# Substitutions in an antibody Fv against the Eaf protein of a Salmonella phage

Sequence of the target, Eaf: MSNIDKLNDHELVDLKRDIERELKRRAEGPKITTYYVVSCITDAQHFTDMDCALRCLKRVTEDLMEWVAESPENRDYVNRCTGIVGAKLQVEEMNLDHFNMCVAEKYFDDICYPPETAQ

Starting heavy and light variable domains, each numbered sequentially: VH: QVQLVQSGAEVKKPGASVKVSCKASGYLPNFDYINWMRQAPGQGLEWMGWIKPYDGETTYADKFQGRVTFTLDTSISTAYMELSRLRSDDTAVYYCARQVPSGSYRPGDSFIWGQGTLVTVSS VL: DVVMTQSPLSLPVTLGQPASISCRSSQSLLNFRGQIKLHWYLQKPGQSPQLLIYLASNRDSGVPDRFSGSGSGTDFTLKISRVEAEDVGVYYCMQNFGLPLTFGQGTKLEIK

Computed backbone of the complex, before any changes:
């Protein structure tokens, strides 16, 4: 850094502060969080809580089983689907800022699958 | 509301390629599939396929398999569609559309469309 | 592929009168969740398509209540109770029951 020796002491203190701030930002990296996806055929739902996602997967699987049993046409449809076919659970990641935006915009479906309570 | 802004009109010769951009005004959620459709002059809409932002997984309609490529640049919230080996019957308006996922608080299966990009293929 | 067939393809209507557009699918659009995966779009002149009705019968936010959708399995209807000048354009039904996503041919609504 051939030009650093031309800075006065105040400028050097400011530059040091700026460098330390940038190095800290780089060391922390983007904050990552996980979310859960339950998909079946062309439909998908997204969850912040794994237990909600598991309850969704159970219900979607039960609904698909009933639907397939209703007719040969329904069974044939499932057999022809490619890509996001069948009921599955995936874990995905996003940065925390994006996650918080999705929470604020109500993208997640957790309220649809509340805990089963004994009553 | 997230808006989609597409690149400007293009004039191409047969055999060339075209790459259309589709920029979101905000952050593209990982689970909002980006769809591509086209509409030939005086004709209806045709689905070309989609791309999932999370992992870049693509599905192409059979008609376009081998000629079309969808890509994403998540750092600038921009999707791209590239169509190669252009023919005169590829002349159309090309649309990108964000598929907004269904949920407790959302309309199911809604699409938010870009303004369209006219691609003209002529000798 | 699911074939979507609209009728009529051209629909001239007098202002203030009702209009009705039919859409038929080559197979049932009722999925395993009991949802009818049929949607209606309006493409006004010079514009991109806009959603009117989702899942056969639900109006999108901001769509006037003069628009209504109905139907079952393979037969679907979009109704406009009183046509206004702003309703001019091409109406499309679309299915996302399965891939590829497919559209009807379109119905061009015009004021007589």
């Amino acid at each position: 850094m051939s030009n650093i020796d031309k800075l006065n002491d105040h400028e050097l203190v400011d530059l040091k502060r700026d460098i330390e701030r940038e190095l800290k930002r780089r060391a922390e990296g983007p904050k990552i969080t996980t979310y859960y996806v339950v998909s079946c055929i062309t439909d998908a739902q997204h969850f912040t809580d794994m237990d909600c996602a598991l309850r969704c997967l159970k219900r979607v699987t039960e609904d698909l089983m009933e639907w397939v049993a209703e007719s040969p046409e329904n069974r044939d449809y499932v057999n022809r689907c490619t890509g996001i076919v069948g009921a599955k659970l995936q874990v995905e990641e996003m940065n925390l800022d994006h996650f918080n935006m999705c929470v604020a915009e109500k993208y997640f479906d957790d309220i649809c699958y509340p805990p089963e309570t004994a009553q | 509301q997230v808006q989609l802004v597409q690149s400007g009109a293009e004039v191409k010769k047969p055999g060339a390629s075209v790459k259309v951009s589709c920029k979101a005004s905000g952050y593209l959620p990982n689970f909002d599939y980006i769809n591509w459709m086209r509409q030939a002059p005086g004709q209806g809409l045709e689905w070309m396929g989609w791309i999932k932002p999370y992992d870049g997984e693509t599905t192409y309609a059979d008609k376009f398999q081998g000629r079309v490529t969808f890509t994403l640049d998540t750092s600038i919230s921009t999707a791209y569609m590239e169509l190669s080996r252009l023919r005169s019957d590829d002349t159309a308006v090309y649309y990108c559309a964000r598929q907004v996922p269904s949920g407790s608080y959302r309309p199911g299966d809604s699409f938010i469309w870009g303004q369209g990009t006219l691609v003209t293929v002529s000798s | 592929d699911v074939v979507m067939t609209q009728s009529p393809l051209s629909l001239p209507v007098t202002l203030g009168q009702p209009a009705s557009i039919s859409c038929r699918s080559s197979q049932s659009l009722l999925n395993f969740r009991g949802q009818i995966k049929l949607h209606w779009y309006l493409q006004k002149p010079g514009q991109s398509p806009q959603l009117l009705i989702y899942l056969a019968s639900n109006r999108d936010s901001g769509v006037p209540d003069r628009f209504s959708g109905s139907g079952s399995g393979t037969d679907f209807t979009l109704k406009i109770s009183r046509v206004e000048a702003e309703d001019v354009g091409v109406y499309y039904c679309m299915q996302n029951f399965g891939l590829p996503l497919t559209f009807g041919q379109g119905t061009k609504l015009e004021i007589k």

All structures and outcomes below were computed rather than measured, and real binding may differ.

## Trial 1: heavy phenylalanine 31 to leucine, arginine 98 to tyrosine, tyrosine 105 to tryptophan

Heavy Phe31 lay among target Tyr35, His46, Met94, Cys102, Tyr107 and Phe108. Heavy Arg98 hydrogen-bonded to target Tyr107, and heavy Tyr105 touched target Lys106 and Ile111. The variant matched the starting design in silico and was not kept. All three positions shed contacts, perhaps offset by new ones to target Gln90.

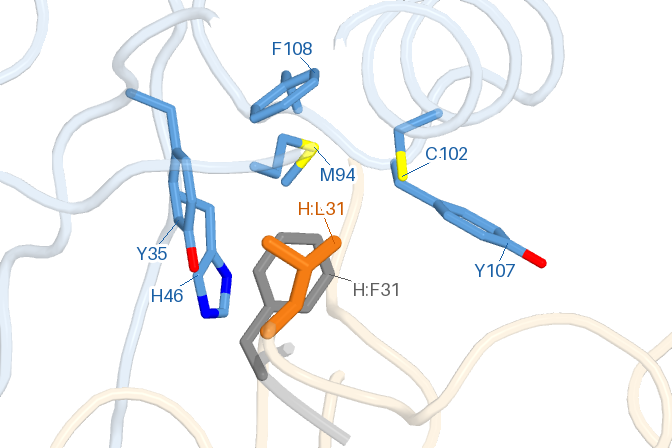
Heavy phenylalanine 31 (gray) to leucine (orange), with target residues including Tyr35 and His46 (blue). Each close-up shows one of several predicted models, with close polar atoms joined by dashes; the discussion ignores those that don't recur across predictions.

## Trial 2: heavy proline 29 to tyrosine, asparagine 30 to tyrosine, tyrosine 54 to asparagine; light phenylalanine 32 to lysine

Light Phe32 occupied a largely hydrophobic target patch including Cys40, Ile41, Val60, Leu64 and Trp67. The heavy residues contacted target Tyr107, Glu92 and Glu93. A predicted loss followed. The antibody shifted, and the lysine paired with target Glu66 and Glu70, probably a poor exchange for buried nonpolar surface.

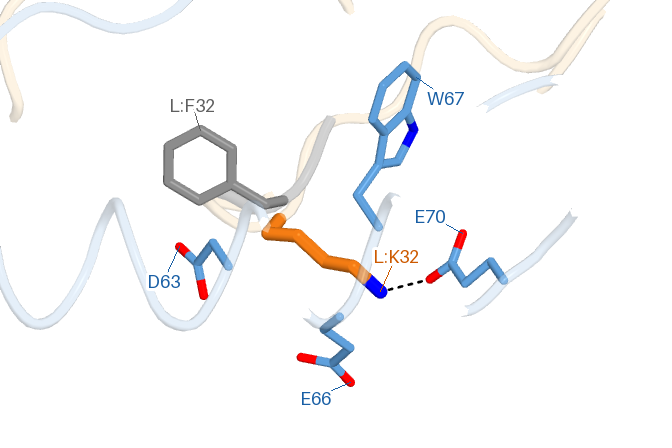
Light phenylalanine 32 to lysine near target Glu66 and Trp67, with the old binder superimposed on the new pose.

## Trial 3: heavy tyrosine 54 to lysine, glycine 103 to asparagine, serine 104 to arginine

Heavy Tyr54 rested against target Glu92 and Glu93, while the two small residues grazed target Asp109. The combination gave a predicted gain and became the running best. The lysine and arginine formed salt bridges with target Glu92 and Asp109, respectively, and the asparagine hydrogen-bonded to the target backbone at Lys106 and Tyr107. Charge complementarity plausibly contributed.

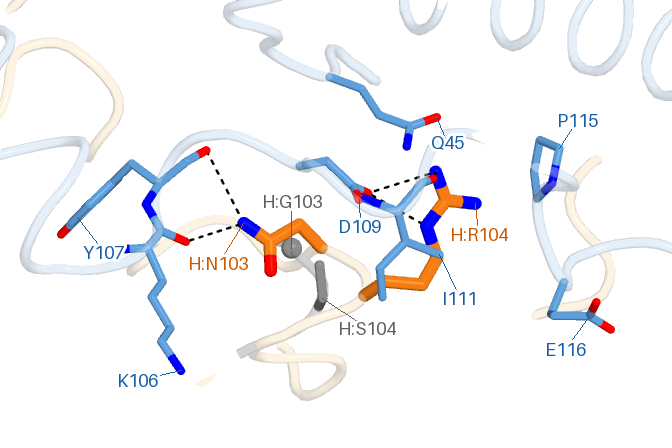
Heavy glycine 103 to asparagine and serine 104 to arginine, near target Tyr107 and Asp109.

## Trial 4: heavy proline 29 to leucine, lysine 54 to tyrosine, asparagine 103 to glycine, arginine 104 to glycine

Heavy Pro29 touched target Met101 and Tyr107, and the others made the polar contacts just acquired. These substitutions were predicted to destabilize the complex greatly. Both salt bridges and the asparagine's bonds vanished and the antibody moved, suggesting that too many anchors went at once.

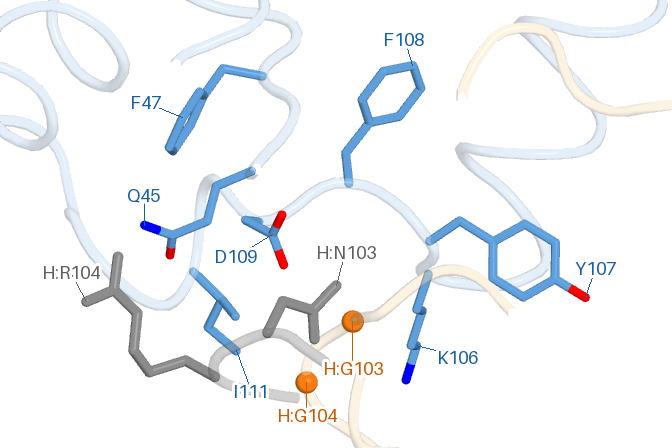
Heavy asparagine 103 and arginine 104 to glycine, near target Lys106 and Asp109.

## Trial 5: heavy proline 29 to tryptophan, asparagine 103 to tryptophan, arginine 106 to leucine; light phenylalanine 97 to threonine

Heavy Pro29 met target Met101, heavy Asn103 and Arg106 bonded to the target backbone across Glu105–Tyr107, and light Phe97 lay against target Trp67 and Tyr77. The predicted loss was large. Both tryptophans found packing partners, apparently too little to replace those backbone bonds and the light chain's aromatic contact.

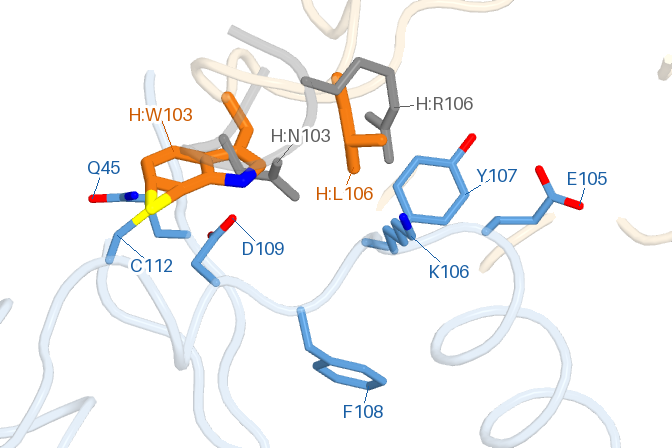
Heavy asparagine 103 to tryptophan and arginine 106 to leucine, near target Lys106 and Asp109.

## Trial 6: heavy proline 29 to asparagine, valine 100 to leucine; light glutamine 35 to tyrosine

Both heavy residues touched target Tyr107, while light Gln35 had no consistent partner. Predicted stability was essentially unchanged, so the running best stood. The asparagine retained that contact, the leucine loosened it and the tyrosine found none, consistent with a small perturbation.

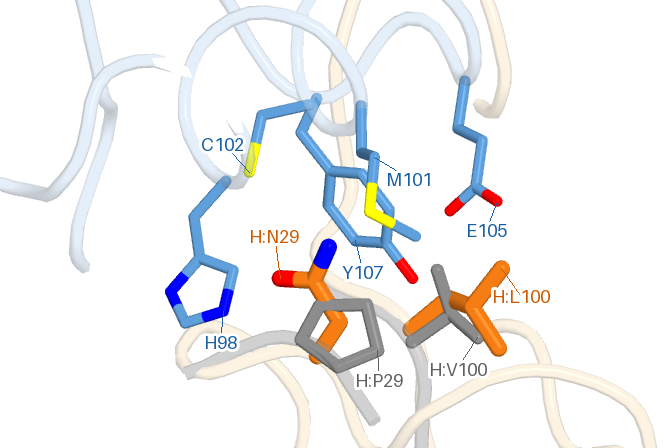
Heavy proline 29 to asparagine and valine 100 to leucine, near target Tyr107.

## Trial 7: heavy proline 29 to leucine, valine 100 to isoleucine, asparagine 103 to glycine, arginine 104 to glycine

The first three residues contacted target Tyr107, and heavy Arg104 paired with target Asp109. In silico, the variant drew level with the running best without replacing it. Heavy Gly104 kept a backbone bond, and light Arg33 gained a salt bridge to target Asp43. Unlike in trial 4, heavy Lys54 remained, possibly making the glycines tolerable.

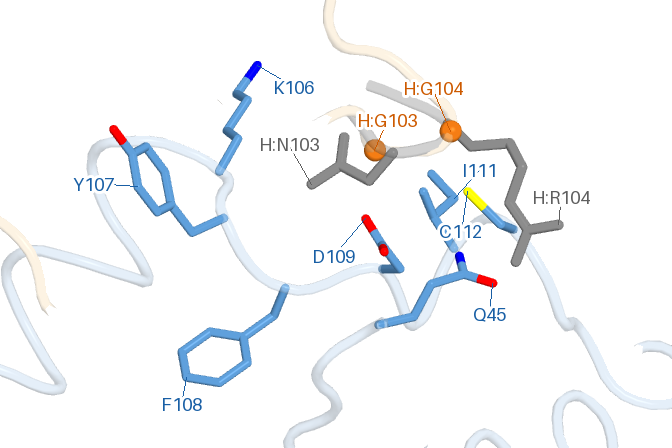
Heavy asparagine 103 and arginine 104 to glycine, near target Asp109 and Cys112.

## Trial 8: heavy proline 29 to asparagine, phenylalanine 31 to tyrosine, tyrosine 33 to arginine; light glutamine 35 to tyrosine

Heavy Pro29 and Phe31 made nonpolar contacts around target Tyr107; the other two lacked lasting partners. A slight predicted gain made this the running best. Heavy Tyr31 settled against target Val37, Ala44 and His46 and hydrogen-bonded to target Gln90 and Glu92, while heavy Asn29 bonded to target His98. Since trial 6 included heavy Asn29 and light Tyr35 without benefit, heavy positions 31 and 33 were the likelier contributors.

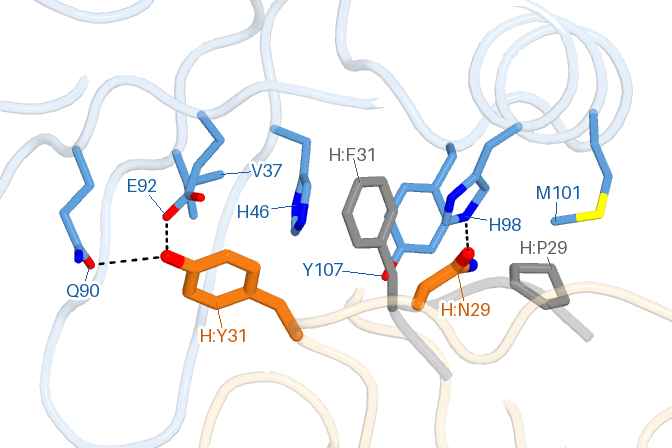
Heavy phenylalanine 31 to tyrosine and proline 29 to asparagine, near target Gln90, Glu92 and His98.

## Trial 9: heavy leucine 28 to serine, serine 102 to isoleucine, asparagine 103 to histidine, arginine 104 to asparagine

The first two residues only brushed the target, whereas heavy Asn103 and Arg104 held its Lys106–Tyr113 stretch. This design underperformed severely in silico. The binding orientation changed, the histidine made no backbone bonds and the salt bridge to target Asp109 disappeared, probably loosening that hold.

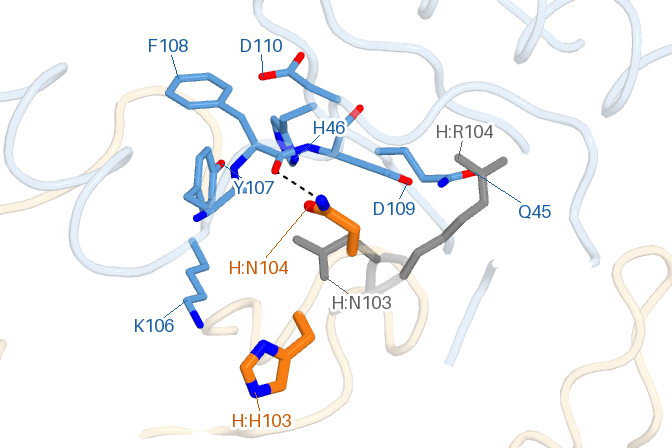
Heavy asparagine 103 to histidine and arginine 104 to asparagine, near target Phe108 and Asp109.

## Trial 10: heavy tyrosine 27 to asparagine, tryptophan 50 to histidine, lysine 54 to tyrosine

Heavy Tyr27 covered target Asp97, His98 and Met101, heavy Trp50 touched target Thr42, and heavy Lys54 paired with target Glu92. The result was a predicted loss. The new tyrosine traded the salt bridge for a bond to target Gln90, while the two smaller residues surrendered packing, a plausible cost.

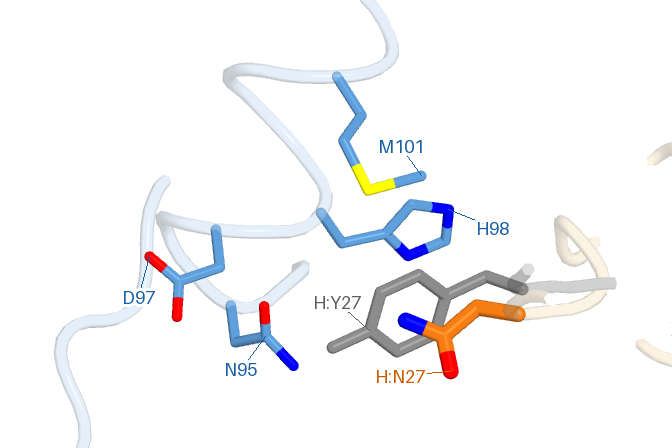
Heavy tyrosine 27 to asparagine, near target His98 and Met101.

## Trial 11: heavy tyrosine 31 to histidine, lysine 54 to tyrosine; light phenylalanine 97 to threonine

Both heavy residues engaged target Glu92, and light Phe97 met target Trp67 and Tyr77. Neither gain nor loss was predicted, and the running best remained. The threonine made little contact, but the histidine bonded to target Glu92 and the tyrosine to target Gln90, perhaps preserving enough of the polar network.

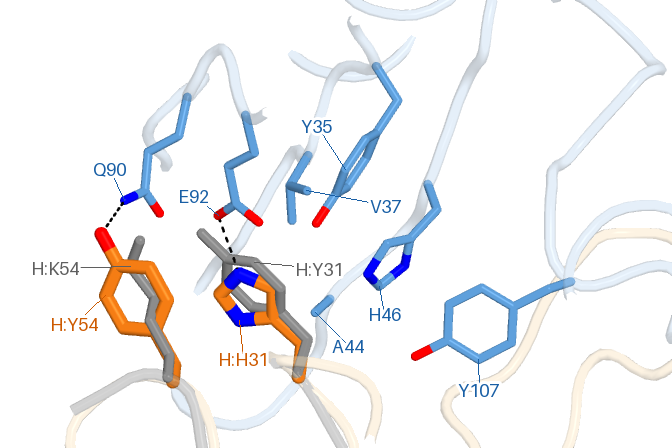
Heavy tyrosine 31 to histidine and lysine 54 to tyrosine, near target Gln90 and Glu92.

## Trial 12: heavy tyrosine 31 to leucine, aspartate 32 to lysine, arginine 104 to histidine; light phenylalanine 97 to tryptophan

The original residues' partners included target Glu92, Tyr107, Asp109 and Tyr77, respectively. A large predicted loss resulted. The antibody could not be placed reliably, so no contacts explained it.

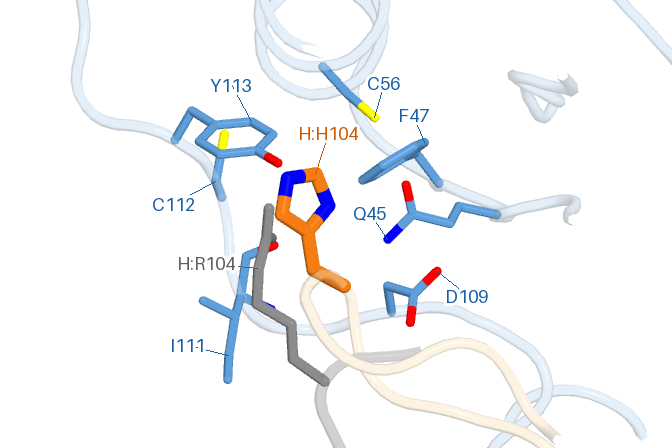
Heavy arginine 104 to histidine, with target Asp109 and Ile111.

## Trial 13: heavy asparagine 29 to proline, asparagine 30 to proline, valine 100 to leucine, arginine 104 to serine

Heavy Asn29 bonded to target His98, heavy Asn30 was scarcely engaged, heavy Val100 touched target Tyr107, and heavy Arg104 paired with target Asp109. The variant performed comparably in silico and was not adopted. The serine still hydrogen-bonded to that aspartate, suggesting that the charge was dispensable here.

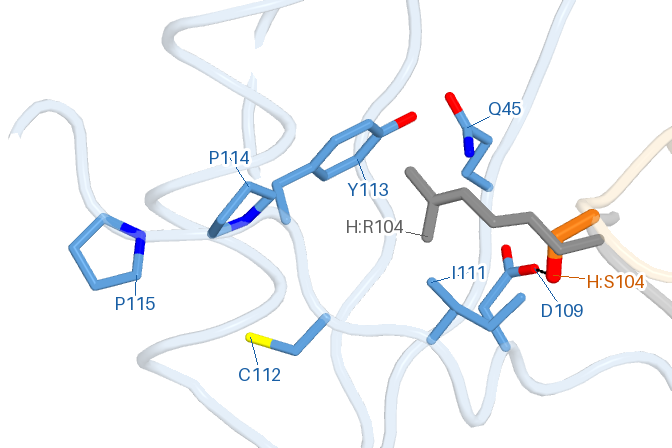
Heavy arginine 104 to serine, near target Asp109.

## Trial 14: heavy asparagine 29 to leucine, asparagine 103 to serine; light leucine 30 to valine, phenylalanine 97 to leucine

The asparagines bonded to target His98, Lys106 and Tyr107. Light Phe97 pressed against target Trp67, which light Leu30 merely skimmed. The set was predicted to destabilize the complex strongly. The asparagines' bonds disappeared, light Leu97 reached only target Tyr77, and heavy Leu29 replaced heavy Tyr31 against target His46. These disruptions probably accumulated.

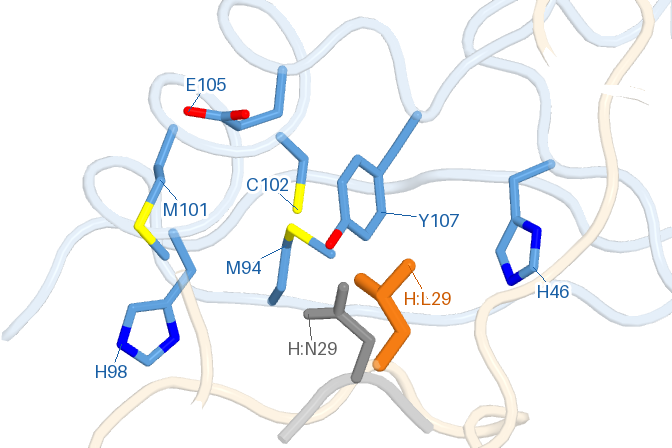
Heavy asparagine 29 to leucine, near target His46 and His98.

## Trial 15: heavy asparagine 29 to leucine, tyrosine 31 to phenylalanine, aspartate 32 to glutamate, arginine 104 to serine

These residues hydrogen-bonded to target His98, Gln90, Glu92, Tyr107 and Asp109. Their replacements underperformed in silico. Only the serine retained hydrogen bonds, and nonpolar packing around target Cys102 and Tyr107 apparently failed to compensate.

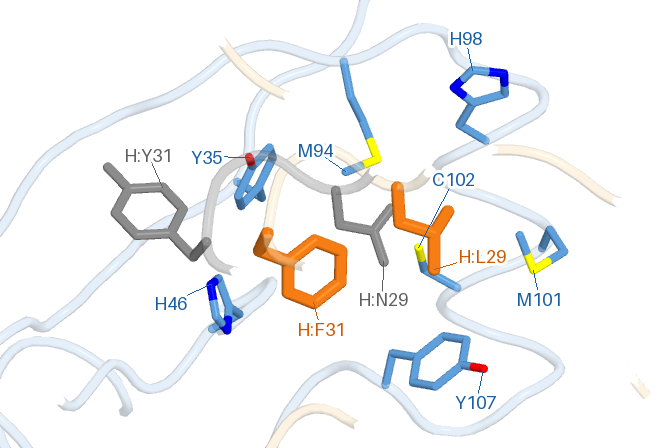
Heavy tyrosine 31 to phenylalanine and asparagine 29 to leucine, near target Cys102 and Tyr107.

## Trial 16: heavy tyrosine 31 to phenylalanine, asparagine 103 to serine, arginine 104 to serine

Heavy Tyr31 bonded to target Gln90 and Glu92, and the others held the loop around target Asp109. A loss was predicted. Both serines kept some bonds to the loop, while the phenylalanine returned toward target Met94, making its missing hydroxyl a possible cause.

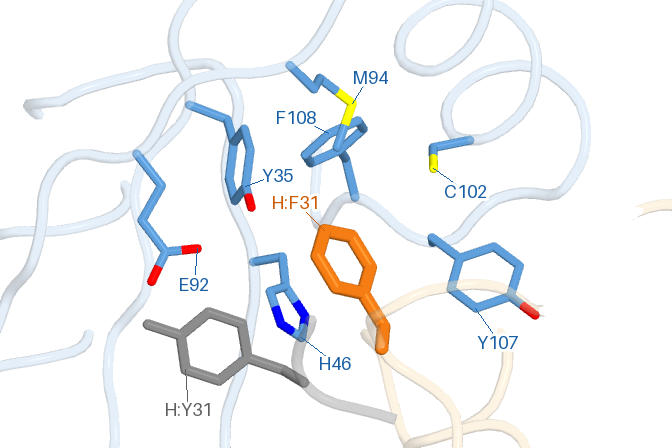
Heavy tyrosine 31 to phenylalanine, near target Glu92 and Met94.

## Trial 17: heavy tyrosine 27 to leucine, asparagine 30 to leucine, asparagine 103 to threonine; light asparagine 31 to tryptophan

Heavy Tyr27 covered the helix around target His98, heavy Asn103 bonded to the target backbone, and the other asparagines were marginal. Predicted stability hardly moved, leaving the running best in place. The tryptophan's contacts with target Ile41, Asp43 and Tyr77 may have balanced reduced helix packing and lost backbone bonds.

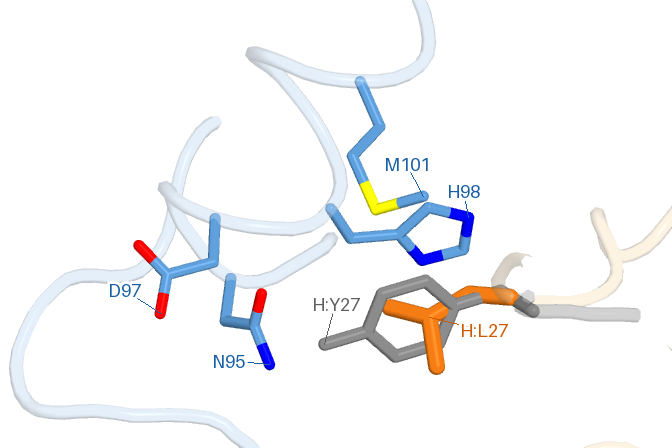
Heavy tyrosine 27 to leucine, near target Asp97 and His98.

## Trial 18: heavy tyrosine 105 to aspartate, arginine 106 to histidine; light phenylalanine 32 to histidine

Heavy Tyr105 touched target Ile111, heavy Arg106 bonded to the backbone of target Lys106, and light Phe32 covered the hydrophobic patch. Together, the substitutions were predicted to destabilize the complex. The aspartate paired with target Lys106, but heavy His106 disengaged and light His32 lost target Val60 and Asp63. As in trial 2, polarity seemed ill suited to that patch.

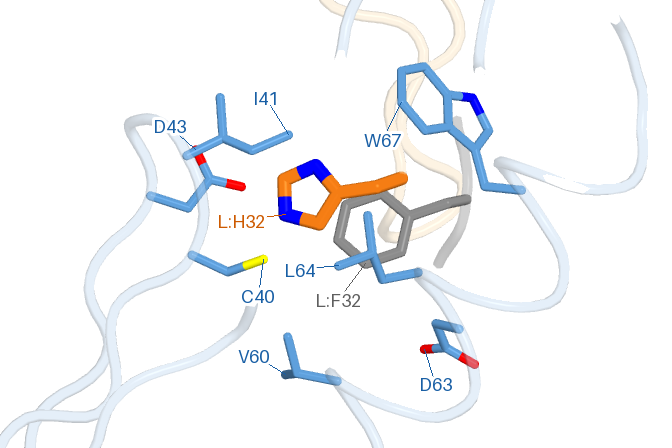
Light phenylalanine 32 to histidine, near target Val60, Leu64 and Trp67.

## Trial 19: heavy lysine 52 to leucine, valine 100 to leucine; light asparagine 31 to aspartate, proline 100 to threonine

Only heavy Val100 made appreciable contact, with target Tyr107; light Asn31 grazed target Asp43 and Trp67. The variant outperformed the running best in silico and replaced it. The substituted residues gained no partners, but heavy Val2 bonded to target Glu105, heavy Arg33 reached target Thr42, and light Arg33 paired with target Asp43. The benefit may therefore have been indirect.

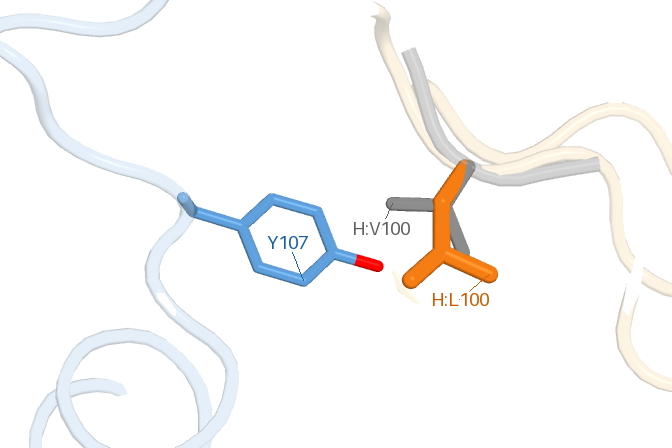
Heavy valine 100 to leucine, beside target Tyr107.

## The combined substitutions

The overall best design carried the substitutions of trials 3, 8 and 19, a large predicted gain over the start, with a confidently modelled interface.

Its sequence was: VH: QVQLVQSGAEVKKPGASVKVSCKASGYLNNYDRINWMRQAPGQGLEWMGWILPKDGETTYADKFQGRVTFTLDTSISTAYMELSRLRSDDTAVYYCARQLPSNRYRPGDSFIWGQGTLVTVSS VL: DVVMTQSPLSLPVTLGQPASISCRSSQSLLDFRGYIKLHWYLQKPGQSPQLLIYLASNRDSGVPDRFSGSGSGTDFTLKISRVEAEDVGVYYCMQNFGLTLTFGQGTKLEIK

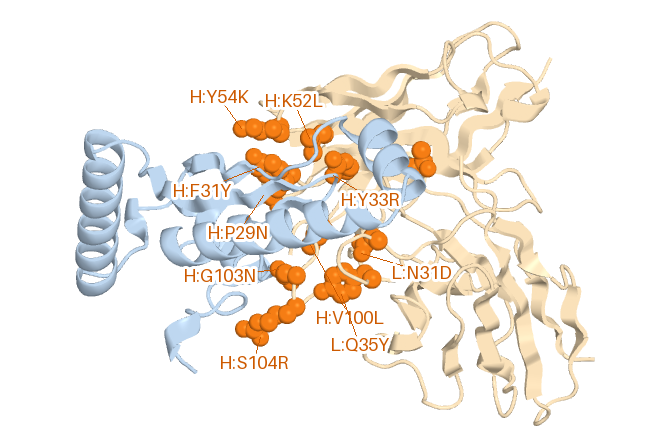
The whole final complex, with the target pale blue, the binder pale orange and substituted side chains as orange spheres.

Because substitutions always came in groups, preferences at single positions remained inferences. The predictions favored a nonpolar aromatic at light position 32, against target Val60, Leu64 and Trp67, and a hydrogen-bonding ring at heavy position 31, facing target Gln90 and Glu92. They also favored heavy Lys54 and Arg104 opposite target Glu92 and Asp109, heavy Asn103 along the target backbone, and heavy Tyr27 over target His98, although each of these four was replaceable in some combination. Valine, isoleucine and leucine were all accommodated at heavy position 100, beside target Tyr107.

The predictions argued against polar residues at light position 32, against trading hydrogen bonds for bulk, and against removing several polar anchors without compensating contacts.